User: The starting design is a 67-residue minibinder against a Streptococcus HTH merR-type domain-containing protein. How does it sit?

Target: MKTGQVMQQFGIKRDTLRFYTEQELLQPQLIDGNYYWNEEEINNLENILGLRQLGLSVKAIIRIKELHNTKCGSLEQLKENKQVILDEIADREKQILLLQEQKENLENLLQQIEEKLQNL

Starting design: MNPLLFIILYWWFGFTEEDAKALAKEILEKMDLDEETREILRKVIASPSSEFERIVREASKVLRKYL

Folding the sequences together gives this model.
């Protein structure tokens, strides 16, 4: 497949595919200035998109791929992948707390506006 | 649960064919899935080791609808 076909089939932007290629998450074949995507690279793209849908950051996916390339099939790979997931969970917990604080700030702002309107 | 999970774990997390088949069974038992998806999961579970990677790639094509 050519890149334009991949973009259309997966609803993905060229810059996103370029970024994944620069991060070595994807390795399409370069022939005469054009990138071609074989079945293996399409499968890799599907795995990246699946992990993104599950809520993993691009940083986490890069680490998972690195472990796959260097420690494939090892107990160390599984242990380090466990730690990657634990760190992602902790980051999401931190984001939830931040969003809750933002919501509270907006509620306080709304209360001040409502008080002003009532005292007009 | 995403039905693609067993494929991702097999390809990138170092899970074995046995692990992937066990997870495919769990997905099939626990999820309300259309018949096409159920059929490909059964095919994965029943696949011989010599054909497992080919059948997992076939499953990827069917399961793209969950991306």

Model: Every structure and outcome here is computed rather than measured. The binder's helix 1 and following loop lay I8, W12, F13 and F15 against a largely nonpolar patch that includes the target's L51, I64 and L78. Helix 4 and the tail meet the target's F10, E39, E46, L49 and Q53. Each mutant carries one binder change to the reference, meaning the best design so far.

User: The binder's last residue, L67, rests against the target's F10, E46 and L49. Does L67Q leave the target bound more firmly?

Model: No, less firmly, the prediction says. No reliable pose emerges, but a polar amide probably replaces leucine poorly beside the target's F10 and L49.

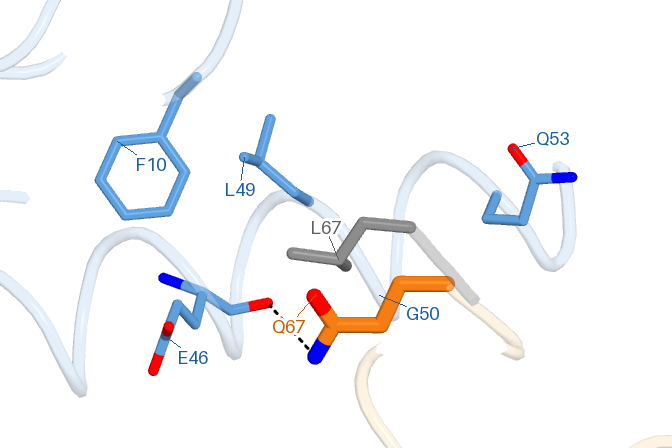
L67Q beside the target's F10, E46 and L49, with the old side chain gray, the new one orange and target residues blue. The close-ups each come from a single predicted structure, whose polar contacts are dashed; only those that persist from model to model count as bonds in the text.

User: W12, in helix 1, nestles among the target's N47, I48, L51, I64 and K65, with a backbone hydrogen bond to Q77. Does W12T weaken the interaction?

Model: Yes, it is predicted to weaken it. The binder's placement becomes uncertain; threonine is presumably too small to span that patch.

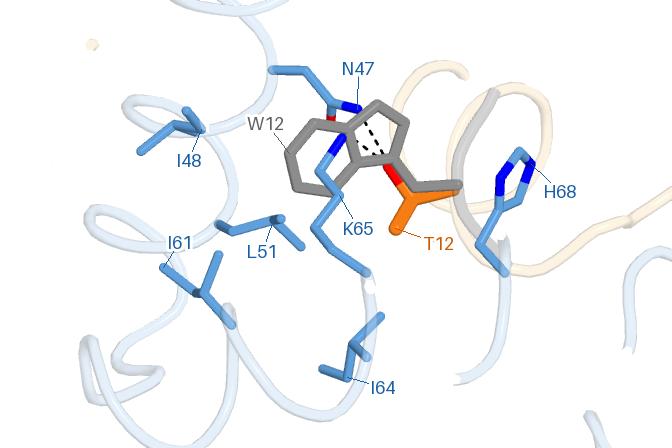
W12T with the target's N47, I48, L51 and I64.

User: R57, in helix 4, only grazes the target's E39, E40 and N43. Does the R57E mutant bind more tightly than the reference?

Model: No, less tightly, as modelled. Its contacts are unresolved, though the target's two glutamates could well repel another negative charge.

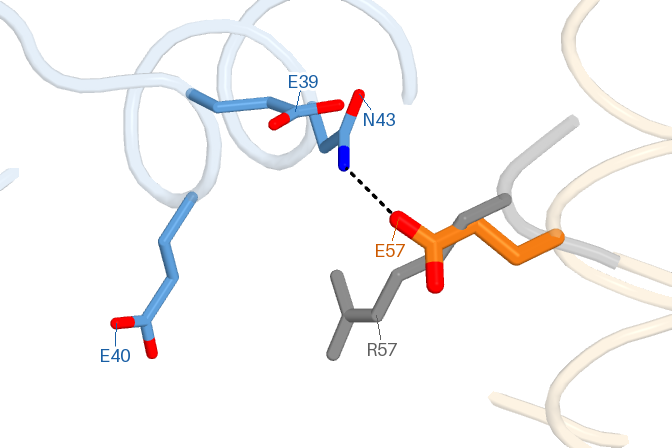
R57E near the target's E39, E40 and N43.

User: R64, in helix 4, leans on the target's F10 and E46, forming a salt bridge with the latter. True or false: R64N costs some binding.

Model: True, predicted binding is lost. There is no dependable pose, but short, polar asparagine may lack the packing that arginine's long stem provides.

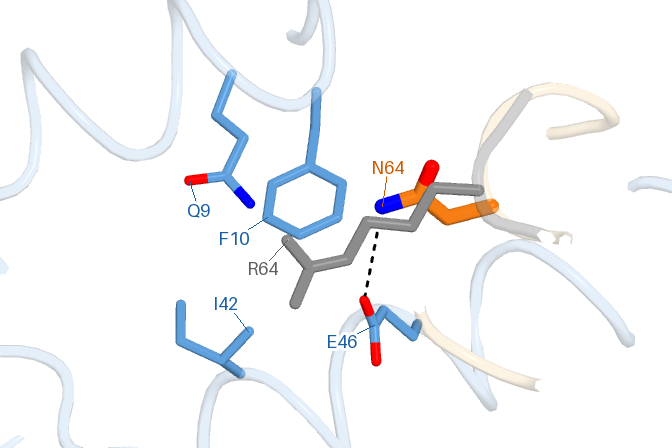
R64N beside the target's F10 and E46.

User: D19, in helix 2, has no lasting contact with the target. Would D19E lose grip?

Model: Yes, its grip is expected to loosen, and its position becomes unclear. The contacts don't explain why.

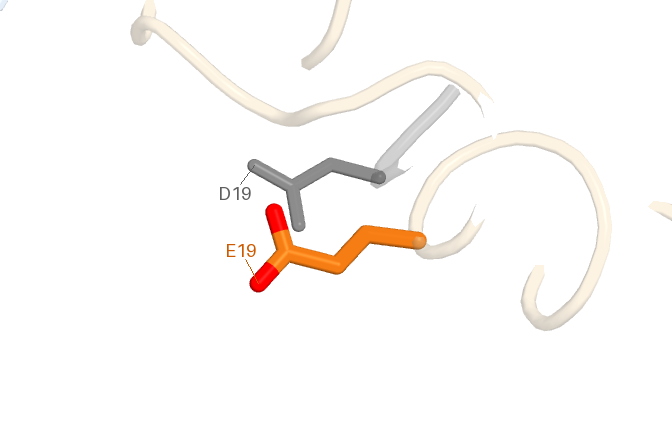
D19E, with no target residue near enough to draw.

User: L5, in helix 1, just brushes the target's L54. Does L5G give the target a stronger partner?

Model: No, a weaker one by prediction, with no settled pose. Flexible glycine may destabilize the helix that presents the binder's I8 and W12.

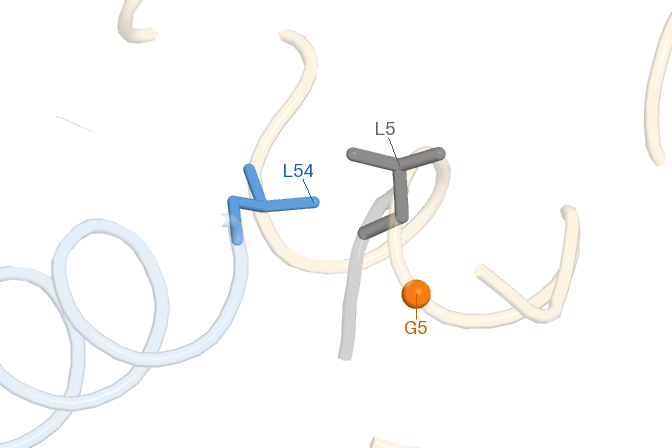
L5G next to the target's L54.

User: Back to W12, lying across the target's I48, L51 and I64. Does W12H leave the target held more firmly?

Model: No, the computed hold is less firm. The complex is uncertain, but histidine's smaller, more polar ring probably covers those nonpolar side chains poorly.

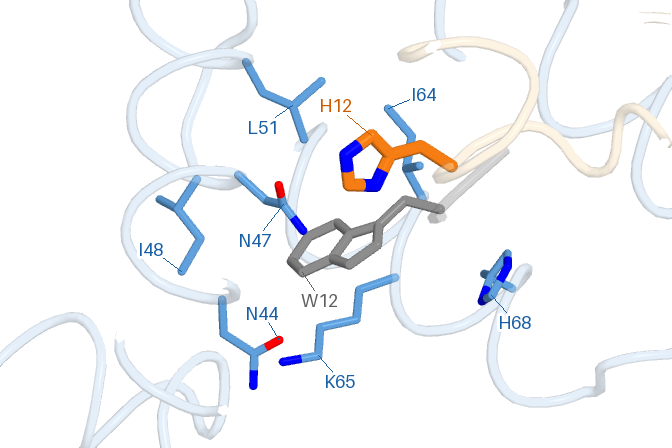
W12H among the target's I48, L51, I64 and H68.

User: Does R64V, removing the arginine that touches the target's F10 and pairs with E46, weaken the interaction?

Model: No, the predicted interaction is essentially unaffected, and the starting design stays the reference. Valine still touches the target's E46, without the salt bridge or the F10 contact. Since asparagine fares worse, nonpolar packing may matter more here than charge.

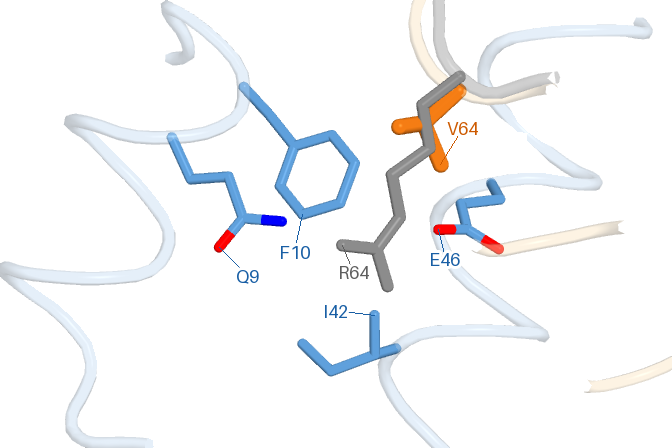
R64V with the target's F10, I42 and E46.

User: F13, in the loop after helix 1, presses against the target's L51, I64 and N81. Does the F13Y mutant bind more tightly?

Model: No, it is predicted to bind less tightly. It cannot be placed reliably; the added hydroxyl may crowd the site or be costly to bury.

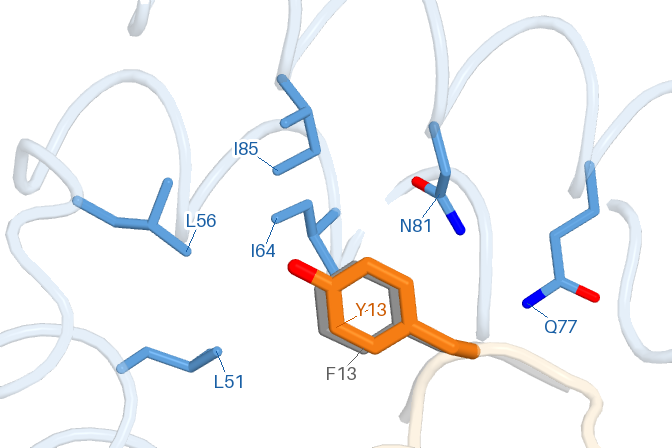
F13Y amid the target's L51, I64 and N81.

User: True or false: L67Y, replacing the leucine against the target's F10, E46 and L49, costs some binding.

Model: True, modelled binding is lost, and no clear pose remains. With glutamine also worse, this spot seems to prefer a nonpolar side chain of moderate size.

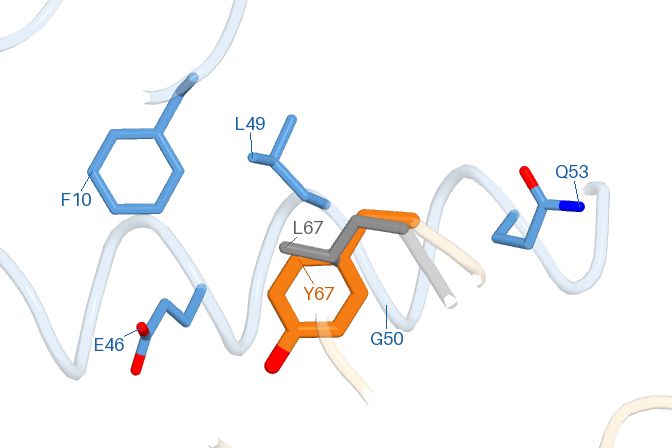
L67Y near the target's F10, E46 and L49.

User: N2, in the binder's opening loop, hydrogen-bonds to the target's Q53. Would N2H lose grip?

Model: Yes, its predicted grip loosens. The arrangement is uncertain, but a ring may not reproduce the amide's hydrogen-bond geometry.

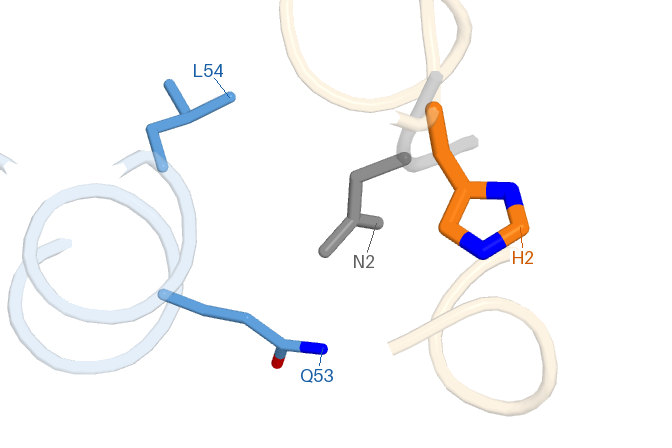
N2H beside the target's Q53 and L54.

User: S60, in helix 4, scarcely reaches the target's N43 and E46. Does S60R make a stronger partner?

Model: Yes, a stronger one is predicted, and it becomes the reference. R60 forms a salt bridge with the target's E46, lies along N43, and hydrogen-bonds to N47 and the backbone of N43. Its length and charge probably let it engage polar groups beyond serine's reach.

Elsewhere, the binder's M1 and F6 now meet the target's L54, and L5 meets the target's G50. The binder's I8 leaves the target's G50 and L51, and K61 loses its salt bridge to the target's E39.

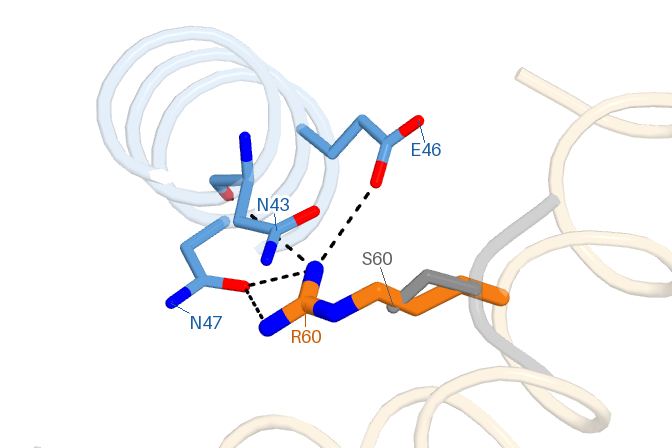
S60R with the target's N43, E46 and N47.

User: In this reference, W12 keeps its earlier contacts and also touches the target's N44 and H68. Does W12N leave the target bound more firmly?

Model: No, less firmly in the prediction. N12 hydrogen-bonds to the target's N47 and touches L51, and the pose shifts. The binder's M1, L5 and F6 lose their new contacts, while I8 meets the target's G50 and L54 and R60 adds a hydrogen bond to the target's N43. These gains apparently cannot replace tryptophan's broad surface.

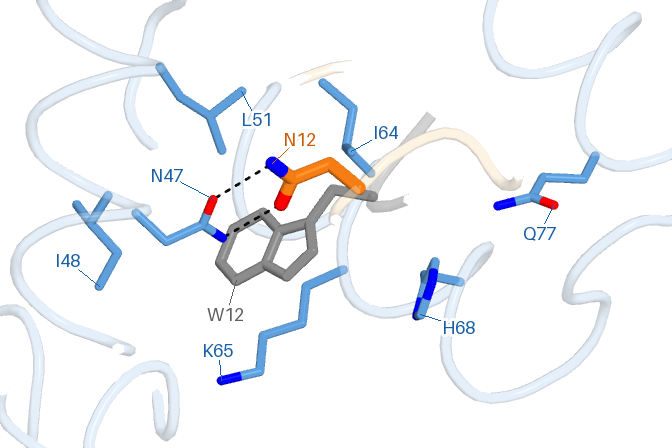
W12N among the target's N47, L51, I64 and H68.

User: With R60 present, does W12H, at that same patch around the target's L51, weaken the interaction?

Model: Yes, the computed interaction weakens greatly, leaving no trustworthy pose. The arginine does not seem to compensate for a smaller ring.

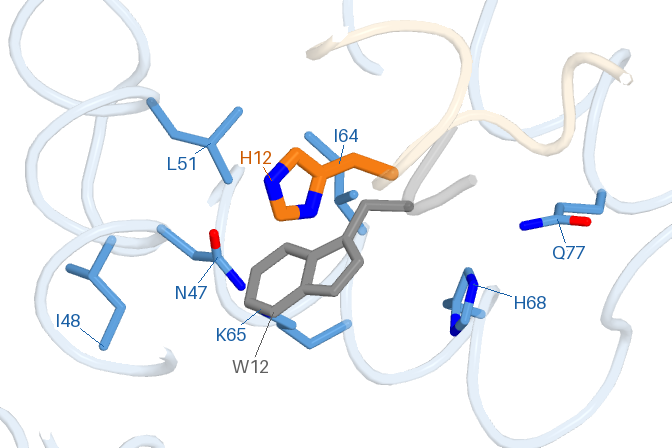
W12H beside the target's I48, L51, I64 and Q77.

User: R57 now only skims the target's E39. Does the R57Q mutant bind more tightly than the reference?

Model: Yes, more tightly as predicted, so R57Q joins S60R in the reference. Q57 hydrogen-bonds to the target's N43, and R60 settles against the target's E46. A neutral amide plausibly suits N43 while avoiding the repulsion that glutamate would face.

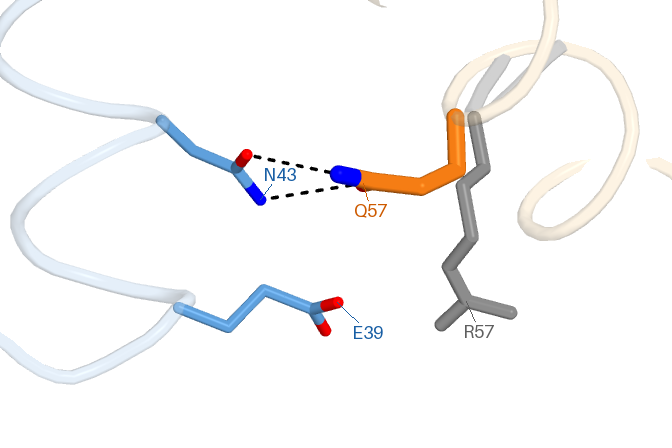
R57Q near the target's E39 and N43.

User: R60 engages the target's N43, E46 and N47. True or false: R60Q costs some binding.

Model: True, and the predicted loss is large. Q60 keeps only the hydrogen bond to the target's N47. The binder's Q57, L5 and F6 also lose their respective contacts with the target's N43, G50 and L54. Arginine's charge and reach appear to brace the wider interface.

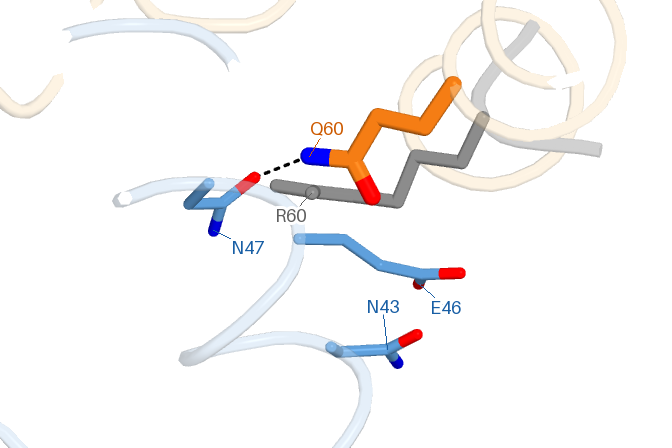
R60Q alongside the target's N43, E46 and N47.

User: W12 still covers the target's I48, L51, I64 and their neighbors. Would W12T lose grip in this reference?

Model: Yes, the modelled grip loosens. T12 makes only glancing contact with the target's N47, I64, H68, Q77 and N81, and the binder's F6 leaves the target's L54. Again, lost bulk is the likely cause.

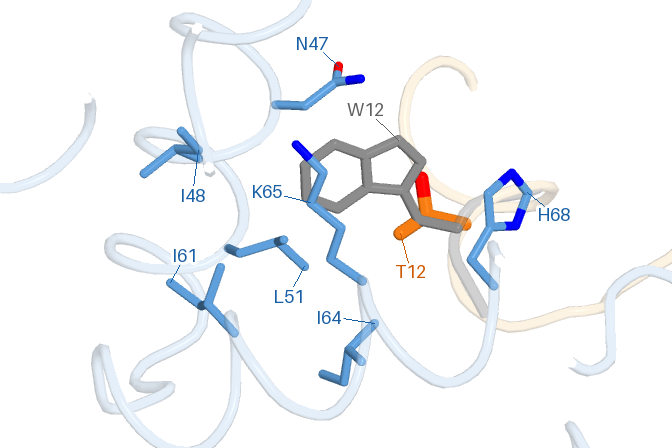
W12T amid the target's N47, L51, I64 and H68.

User: W11, in helix 1, rests on the target's H68 and makes a backbone hydrogen bond to it. Does W11E give the target a stronger partner?

Model: Yes, a far stronger one by prediction, and the change is kept. E11 retains the backbone bond and adds a hydrogen bond to the target's N47. The binder's I8 now sits against the target's N47 and G50, and N2 bonds to the target's Q53 again, while the binder's M1 and L5 lose their packing. Glutamate can accept a hydrogen bond from the N47 amide, and shedding the bulky ring may let helix 1 seat better.

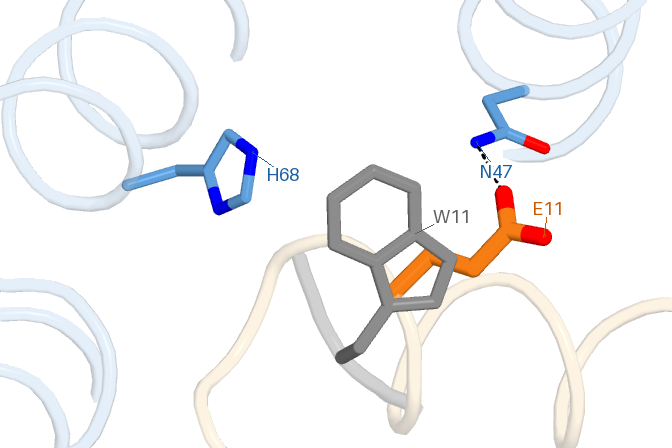
W11E with the target's N47 and H68.

User: Which design is best overall?

Model: The one carrying W11E, R57Q and S60R. It is predicted to bind far better than the start, and its interface is modelled with confidence.

Final design: MNPLLFIILYEWFGFTEEDAKALAKEILEKMDLDEETREILRKVIASPSSEFERIVQEARKVLRKYL

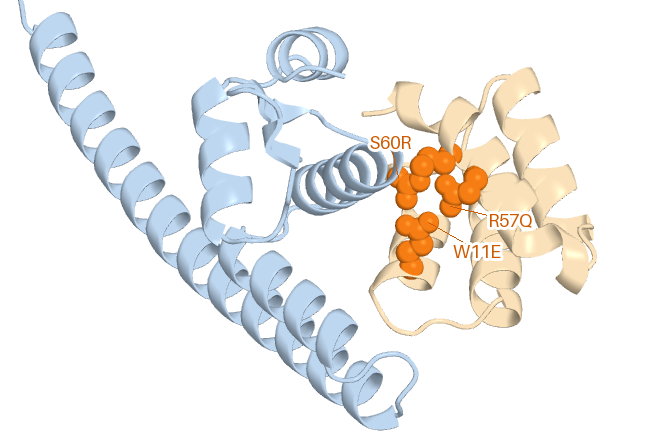
The whole final complex, with the target pale blue, the binder pale orange and the side chains changed by W11E, R57Q and S60R as orange spheres.

User: What does this target want from a binder?

Model: The predictions favor large aromatic side chains, W12 and F13, over the target's I48, L51 and I64, flanked by the binder's I8 and F15. The target's polar stretch of N43, E46 and N47 is best met by glutamine at binder position 57, arginine at 60 and glutamate at 11. At the edges, the predictions favor asparagine at 2 for the target's Q53 and leucine at 67 for its L49, while position 64 accepts arginine or valine.

They argue against smaller polar residues at 12, tyrosine at 13, glutamate at 57, glutamine at 60, asparagine at 64, and glutamine or tyrosine at 67. Histidine at 2, glycine at 5 and glutamate at 19 are also disfavored, the last despite lying off the interface.